User: This site on the minor tail protein mixes charged helices with exposed tryptophans and a proline-rich loop. How can a nanobody suit a surface both polar and greasy?

Target: MSFEEVENARMIRTEHGHTPEPEFDQTWPDLVKLRWSAALIRDQTGLSVTVHEANYSIGGVQQTGCYSVHLRYGATSSASGPHSYDSAWTYLNGIRAGAQAVQNQ

Starting nanobody: QVQLVESGGGLVQPGGSLRLSCAASGFTLEEYLMTWVRQAPGKGPEWIAVIIDEDPITRTDSTKGRFTISRDNAKNTLYLQMTSLKPEDTALYYCAKFSFSYTSLAYRGPGTQVTVSS

Backbone model:
Amino acid sequence: MSFEEVENARMIRTEHGHTPEPEFDQTWPDLVKLRWSAALIRDQTGLSVTVHEANYSIGGVQQTGCYSVHLRYGATSSASGPHSYDSAWTYLNGIRAGAQAVQNQ
Amino acid sequence: QVQLVESGGGLVQPGGSLRLSCAASGFTLEEYLMTWVRQAPGKGPEWIAVIIDEDPITRTDSTKGRFTISRDNAKNTLYLQMTSLKPEDTALYYCAKFSFSYTSLAYRGPGTQVTVSS
Repeated sequence: MSFEEVENARMIRTEHGHTPEPEFDQTWPDLVKLRWSAALIRDQTGLSVTVHEANYSIGGVQQTGCYSVHLRYGATSSASGPHSYDSAWTYLNGIRAGAQAVQNQ
Repeated sequence: QVQLVESGGGLVQPGGSLRLSCAASGFTLEEYLMTWVRQAPGKGPEWIAVIIDEDPITRTDSTKGRFTISRDNAKNTLYLQMTSLKPEDTALYYCAKFSFSYTSLAYRGPGTQVTVSS
């Protein structure tokens, strides 16, 4: 298969045969794109990662496009943010890279 | 044990509506990306909707905005609301549990047949 054919033929094996799955789409809303990344992290690492809107107001001016990244482990949880889209994306990539480094040891 | 079972298909006239259901057991739907896929006679399968956490995404090019994916977490059930049905929507519809790993088995149900005919 060529490189392009492999990407376009994203099919996964199931007990009923192979089925297509959606590909990451840059045109999705920013929150949806961040939640895709969080779902990838949950699937690949088992970490309970979620993303939420974290908009806020300063002096009556609404600050939009802000996100928080939440980690849950056992009875404890932590939150990071508010993040811009780019900051949240980078933060999520750091979580994934760190978790994969531990798993590969 | 992971299981997905679809229902709600059947014979419907053009312009009609149907709501498909996908009952899940053995896992919690809201923790995973869930999709609806259809396979028309003589065609390859195509995904038509995905729900990411609380965010539904429907492929506009294939459904023209007529289909809506949703989830009821209390019932652990996924839905596909279909409206303005056309003969070209005739297909086997199934839900699938999306997987990012090519080495892990993803899951789909056996499907429910939707037939749109006069």

Expert: It has to cover nonpolar patches without burying unpaired charges. Every structure and outcome here comes from computation rather than measurement. Numbering is sequential along each chain, and residues are the nanobody's unless marked as the target's.

User: Does I52L/F98Y/Y102P weaken or strengthen association?

Expert: It greatly weakens predicted association. Originally, I52 in CDR2 lies against target W28, R35 and W36, and F98 in CDR3 against target E21, P22 and W36, while Y102 has no stable partner. This candidate cannot be placed reliably, so the cause is unclear.

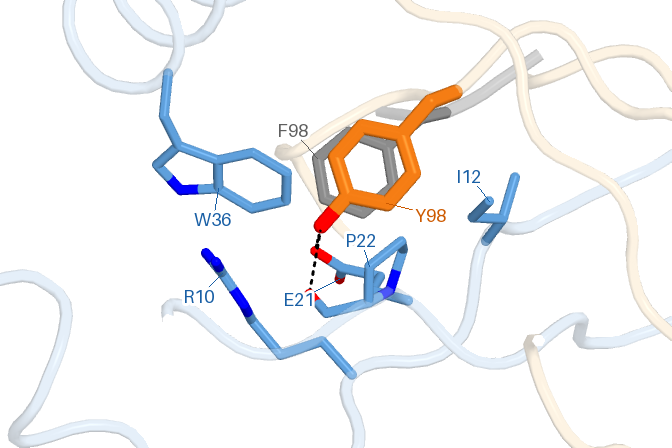
F98Y near target E21, P22 and W36, with the old side chain gray, the new orange and target residues blue. Dashes in these pictures mark polar contacts in a single prediction; the text goes by what most predictions agree on, which may be fewer bonds.

User: Any binding benefit from L33N?

Expert: None; it is a large predicted liability. L33 in CDR1 covers target W36 and A39, and with asparagine no dependable pose emerges. A polar amide probably suits that nonpolar patch poorly.

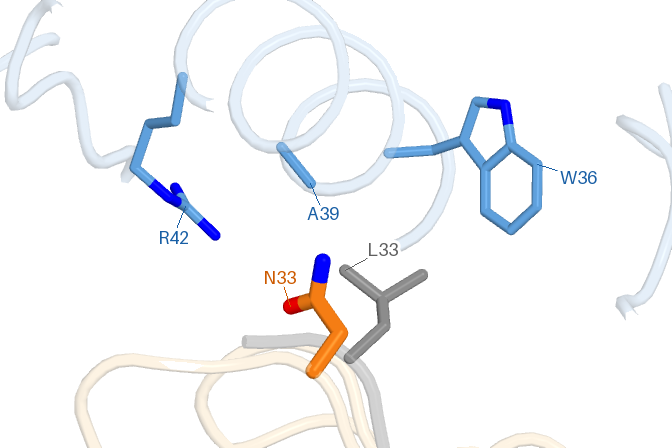
L33N beside target W36, A39 and R42.

User: If built, would E31D/I52F/F98R/A106K beat the starting design?

Expert: Probably not; it is predicted to fall far short. E31's backbone originally bonds to target R42, and A106 skirts target I12. Extra bulk at 52 or charge at 98 may disrupt packing around target W36, but no trustworthy structure shows this.

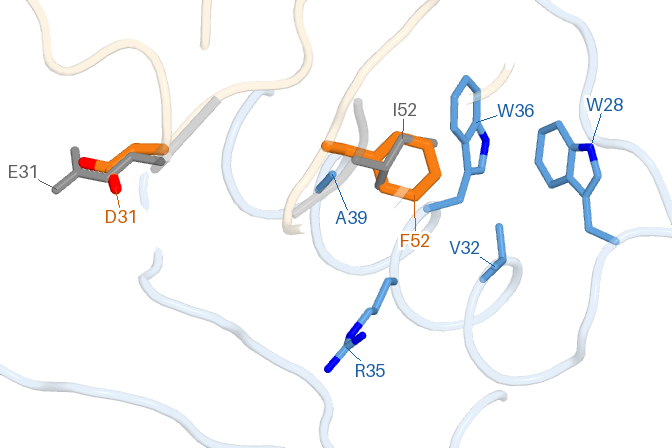
I52F and E31D with target W28, R35 and W36.

User: What does T35G/D53S/A96D do to binding?

Expert: It sharply weakens predicted binding, leaving the pose uncertain. It removes the side chain of T35, which touches target P22, and D53's charge, which pairs with target R35 and R42. It also adds an acid near target T19. Any of these could matter.

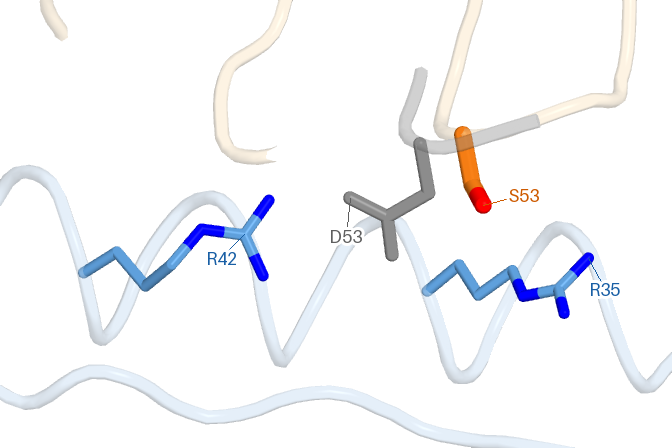
D53S beside target R35 and R42.

User: How does binding shift, if at all, with I52E/S99K/A106Y?

Expert: Far downward in the prediction, with no reliable placement. S99 and A106 only graze the target, whereas I52 meets target W28 and W36. Charging that position is a plausible but unisolated cause.

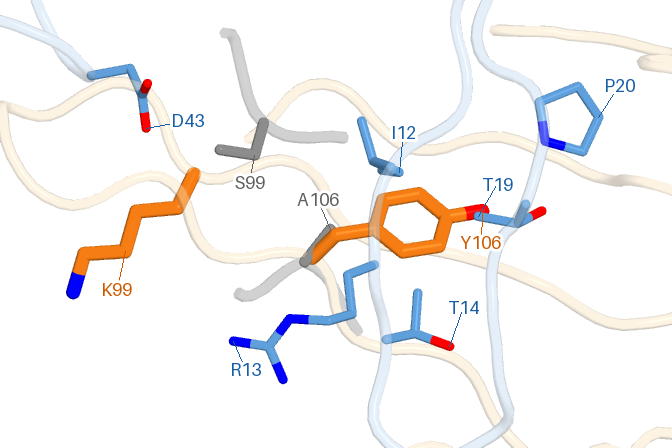
A106Y and S99K overlaid on the earlier pose, with target I12, R13 and D43.

User: How does D55Y/F98Y/F100L affect recognition?

Expert: Predicted recognition suffers. The pose moves, and Y98 hydrogen-bonds to target E21, but position 55 loses its salt bridge to target R35. L100 lacks phenylalanine's contacts with target W36, A39 and D43, suggesting the ring fits that helix better.

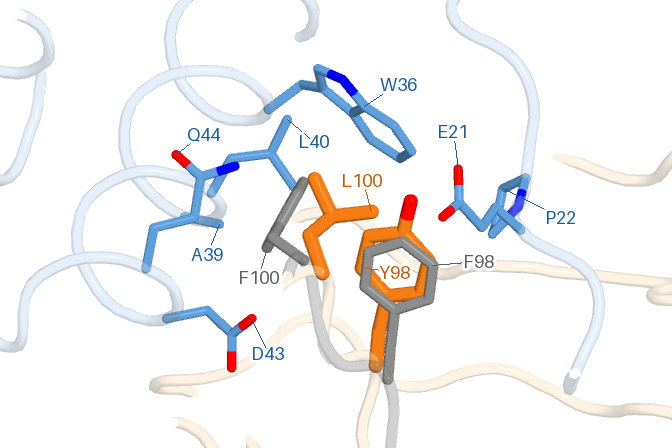
F100L and F98Y with target E21, W36, L40 and D43.

User: Does D55S weaken or strengthen association?

Expert: It strengthens predicted association and becomes the working design. In CDR2, a hydrogen bond to target R35 replaces a salt bridge, the pose adjusts, and D53 loses its own bridge to that arginine. These contacts don't readily explain the gain.

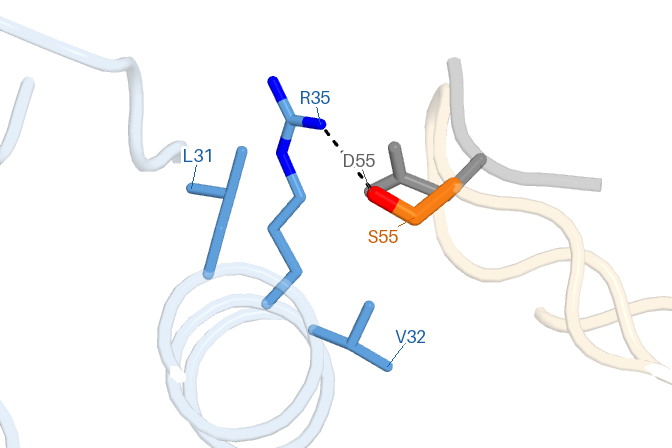
D55S near target L31, V32 and R35.

User: Any benefit from E31G/I57V/S101I?

Expert: Yes, a predicted benefit, and all three carry forward. In a shifted pose, G31's backbone bonds to target R42, and I101 reaches target Q44 where serine merely brushed target D43. V57 keeps target W28 but releases target V32. No single substitution can take the credit.

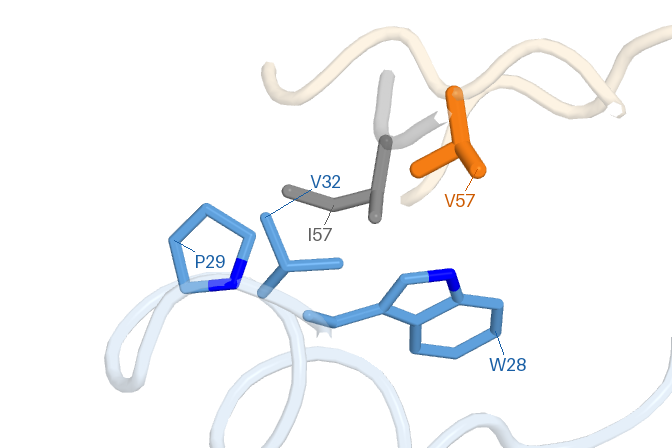
I57V beside target W28, P29 and V32.

User: Would T35K/R59H/F98E/S99N beat the working design?

Expert: Probably not; predicted binding is far poorer, with no settled pose. T35 and F98 both rest on target P22, which likely disfavors charged neighbors. S99's hydrogen bond to target D43 is also at stake, while R59 is peripheral.

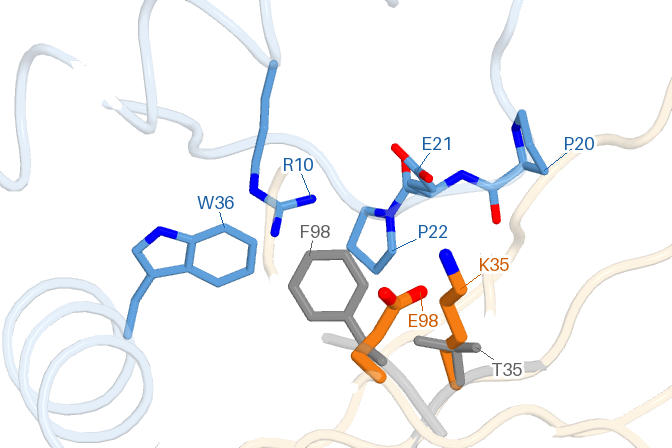
F98E and T35K overlaid on the earlier pose, with target E21, P22 and W36.

User: What does F98Y/Y102L do to binding?

Expert: It strengthens predicted binding, and both are kept. L102 meets target M1 and V6, giving a previously unengaged CDR3 position nonpolar partners. Y98 retains target E21 and P22 but leaves target W36, and S99 loses its bond to target D43. The leucine's packing may outweigh those losses.

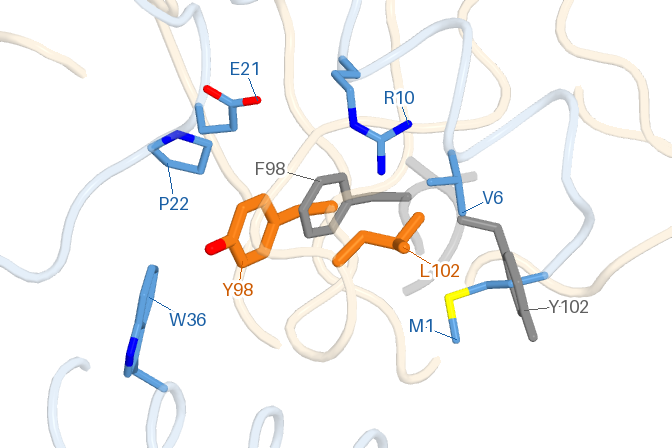
F98Y and Y102L with target M1, V6, E21 and P22.

User: Which way does binding move with I101N/A106S, if at all?

Expert: Downward, as modelled. Position 101 trades packing against target M1 for a backbone bond to target D43, while S106 only skims target H16. As the pose shifts, W47 and L105 leave target P20 and I52 leaves target W28, so lost nonpolar contact may be responsible.

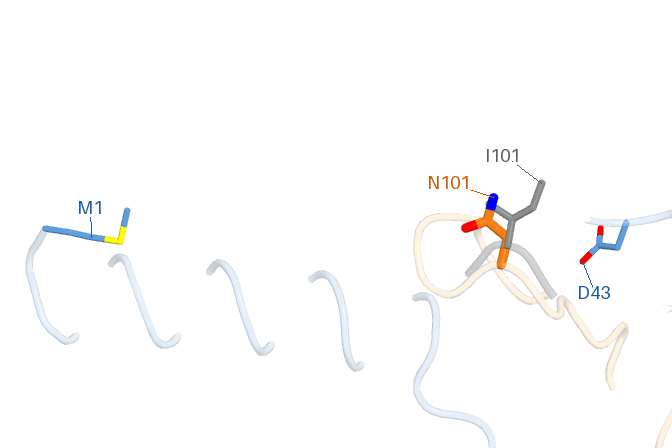
I101N near target M1 and D43.

User: Can you explain the effect of Y32Q on recognition?

Expert: Recognition is predicted to suffer. This CDR1 tyrosine scarcely reaches target D43, and glutamine makes no lasting contact. So small a difference doesn't explain the result.

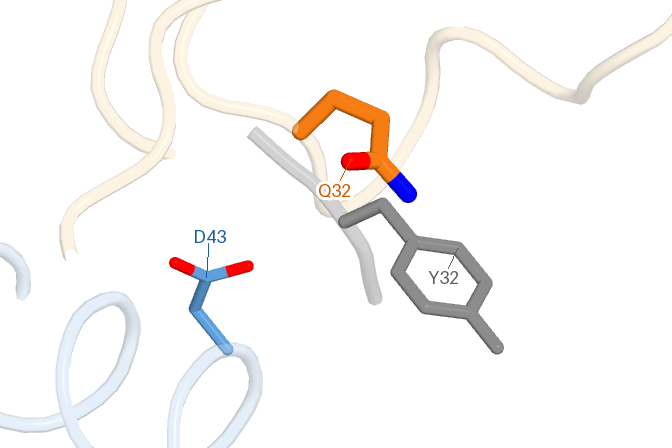
Y32Q near target D43.

User: Does L33V/V57I/S104G/A106S weaken or strengthen association?

Expert: It strengthens computed association and becomes the working design. I57 regains target V32, and S106 hydrogen-bonds to target E5, which alanine only approached. V33 eases off target W36 while Y98 regains it, and G104 stays marginal. Framework Y94 also bonds to target H16. The contributions can't be separated.

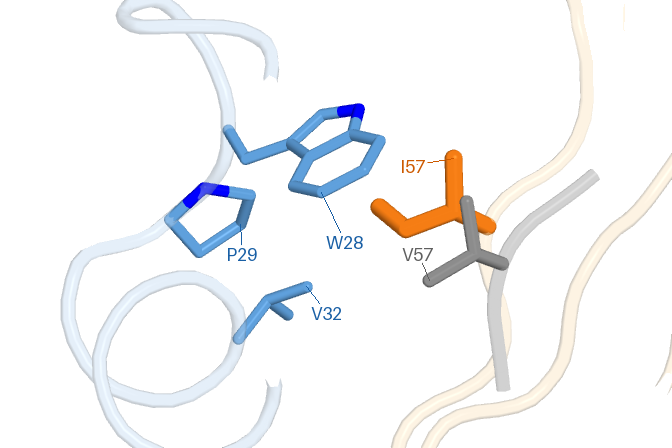
V57I beside target W28, P29 and V32.

User: Any binding benefit from V50R/E54Q/I57W?

Expert: None; it is a severe predicted liability. V50 rests on target P22, and arginine adds a salt bridge to target E21 and further packing. However, Q54 loses glutamate's bridge to target R35, W57 loses target V32, and framework contacts with target P20 and H16 are lost. A bulkier CDR2 may push the framework away.

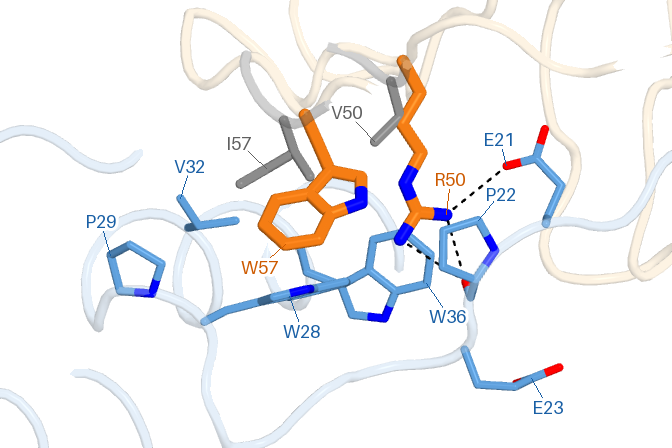
V50R and I57W with target E21, P22, W28 and W36.

User: If built, would L29I/P56A/I57V/T103R outdo the working design?

Expert: Probably not; they are predicted to be about even, so the candidate isn't kept. Positions 29 and 56 remain out of contact, and V57 still meets target W28 and V32. R103 gains a backbone bond to target R13, while packing elsewhere is both gained and lost.

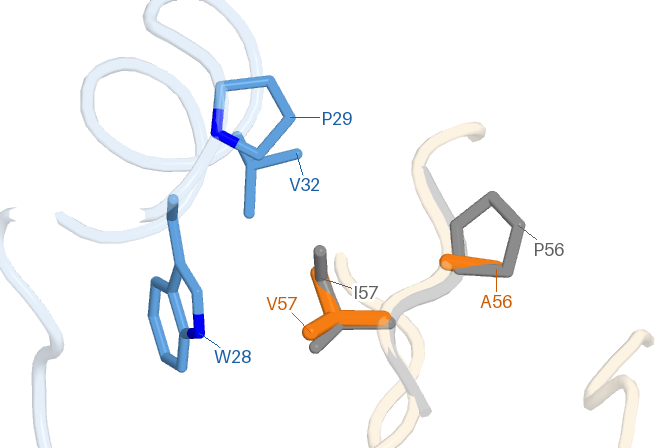
I57V and P56A near target W28, P29 and V32.

User: What does I52D/S99N do to binding?

Expert: It greatly weakens predicted binding, and no credible pose remains. S99 touches the target only lightly, but aspartate at 52 would put a charge against target W28 and W36. That looks costly, though N99 may contribute.

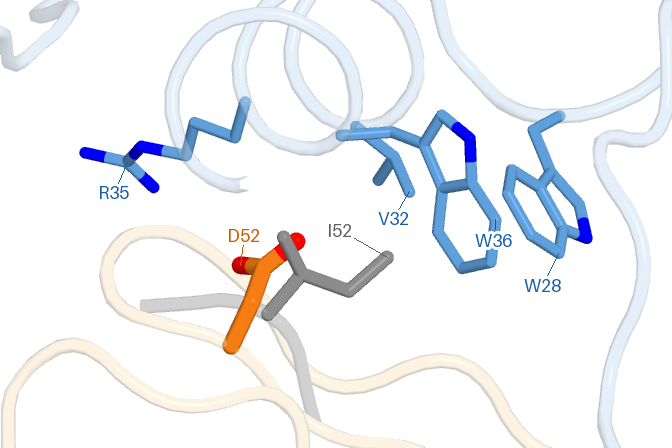
I52D overlaid on the earlier pose, with target W28, R35 and W36.

User: Does binding shift with S99K alone?

Expert: It shifts steeply downward in the prediction. Both side chains make little contact, yet K97 loses its salt bridge to target E5, and P45 and Y94 lose their contacts with target H16. The long lysine may disturb how CDR3 sits.

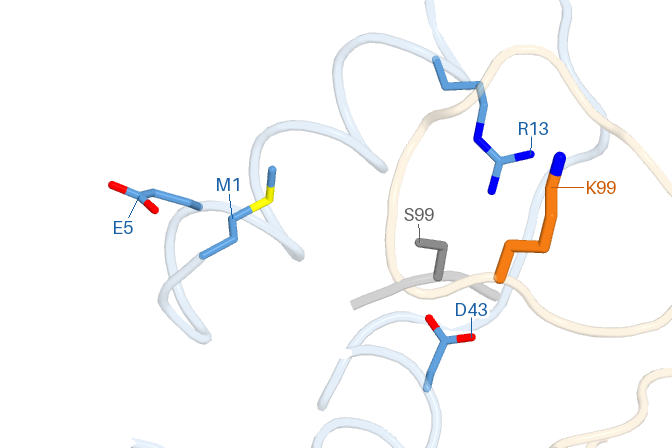
S99K with target M1, E5 and D43.

User: How does recognition fare with I101T/S106A?

Expert: Predicted recognition suffers. T101 keeps target M1 but loses target D43 and Q44, and A106 lacks the hydroxyl that bonded to target E5. Either loss could account for it.

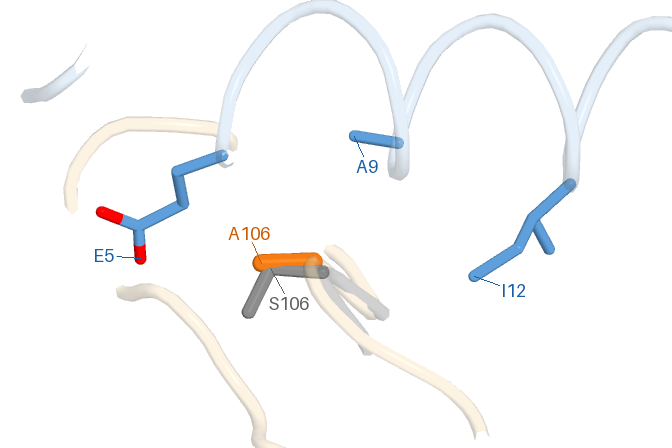
S106A near target E5, A9 and I12.

User: Which design is best overall?

Expert: The one carrying E31G/L33V/D55S/F98Y/S101I/Y102L/S104G/A106S. It is predicted to bind far better than the start, with a confidently modelled interface.

Sequence: QVQLVESGGGLVQPGGSLRLSCAASGFTLEGYVMTWVRQAPGKGPEWIAVIIDESPITRTDSTKGRFTISRDNAKNTLYLQMTSLKPEDTALYYCAKYSFILTGLSYRGPGTQVTVSS

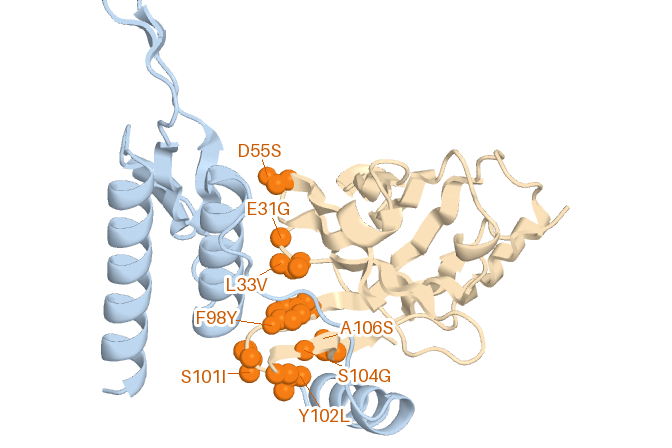
The final complex, with the target pale blue, the binder pale orange and side chains that differ from the start as orange spheres.

User: What does this target want from a binder?

Expert: The predictions favor a nonpolar center with polar edges. Aliphatic I52 and I57 cover the patch around target W28, V32 and W36, while aromatic Y98 and F100 also meet target W36. T35, V37, P45, W47 and V50 cradle the target's P20–P22 loop, and hydrophobic I101 and L102 reach its N-terminus.

Around that center, the favored design pairs acidic D53 and E54 with target R42 and R35, and basic K97 and R108 with target E5 and E15. Small hydroxyl side chains at 55 and 106 bond to target R35 and E5.

Single substitutions argue against asparagine at 33, glutamine at 32 and lysine at 99. Combined ones suggest, less directly, avoiding charge at 35, 50, 52 and 98, polar residues at 101, and loss of the ring at 100. In these predictions, an added salt bridge or hydrogen bond is no guarantee of improvement when packing is lost elsewhere.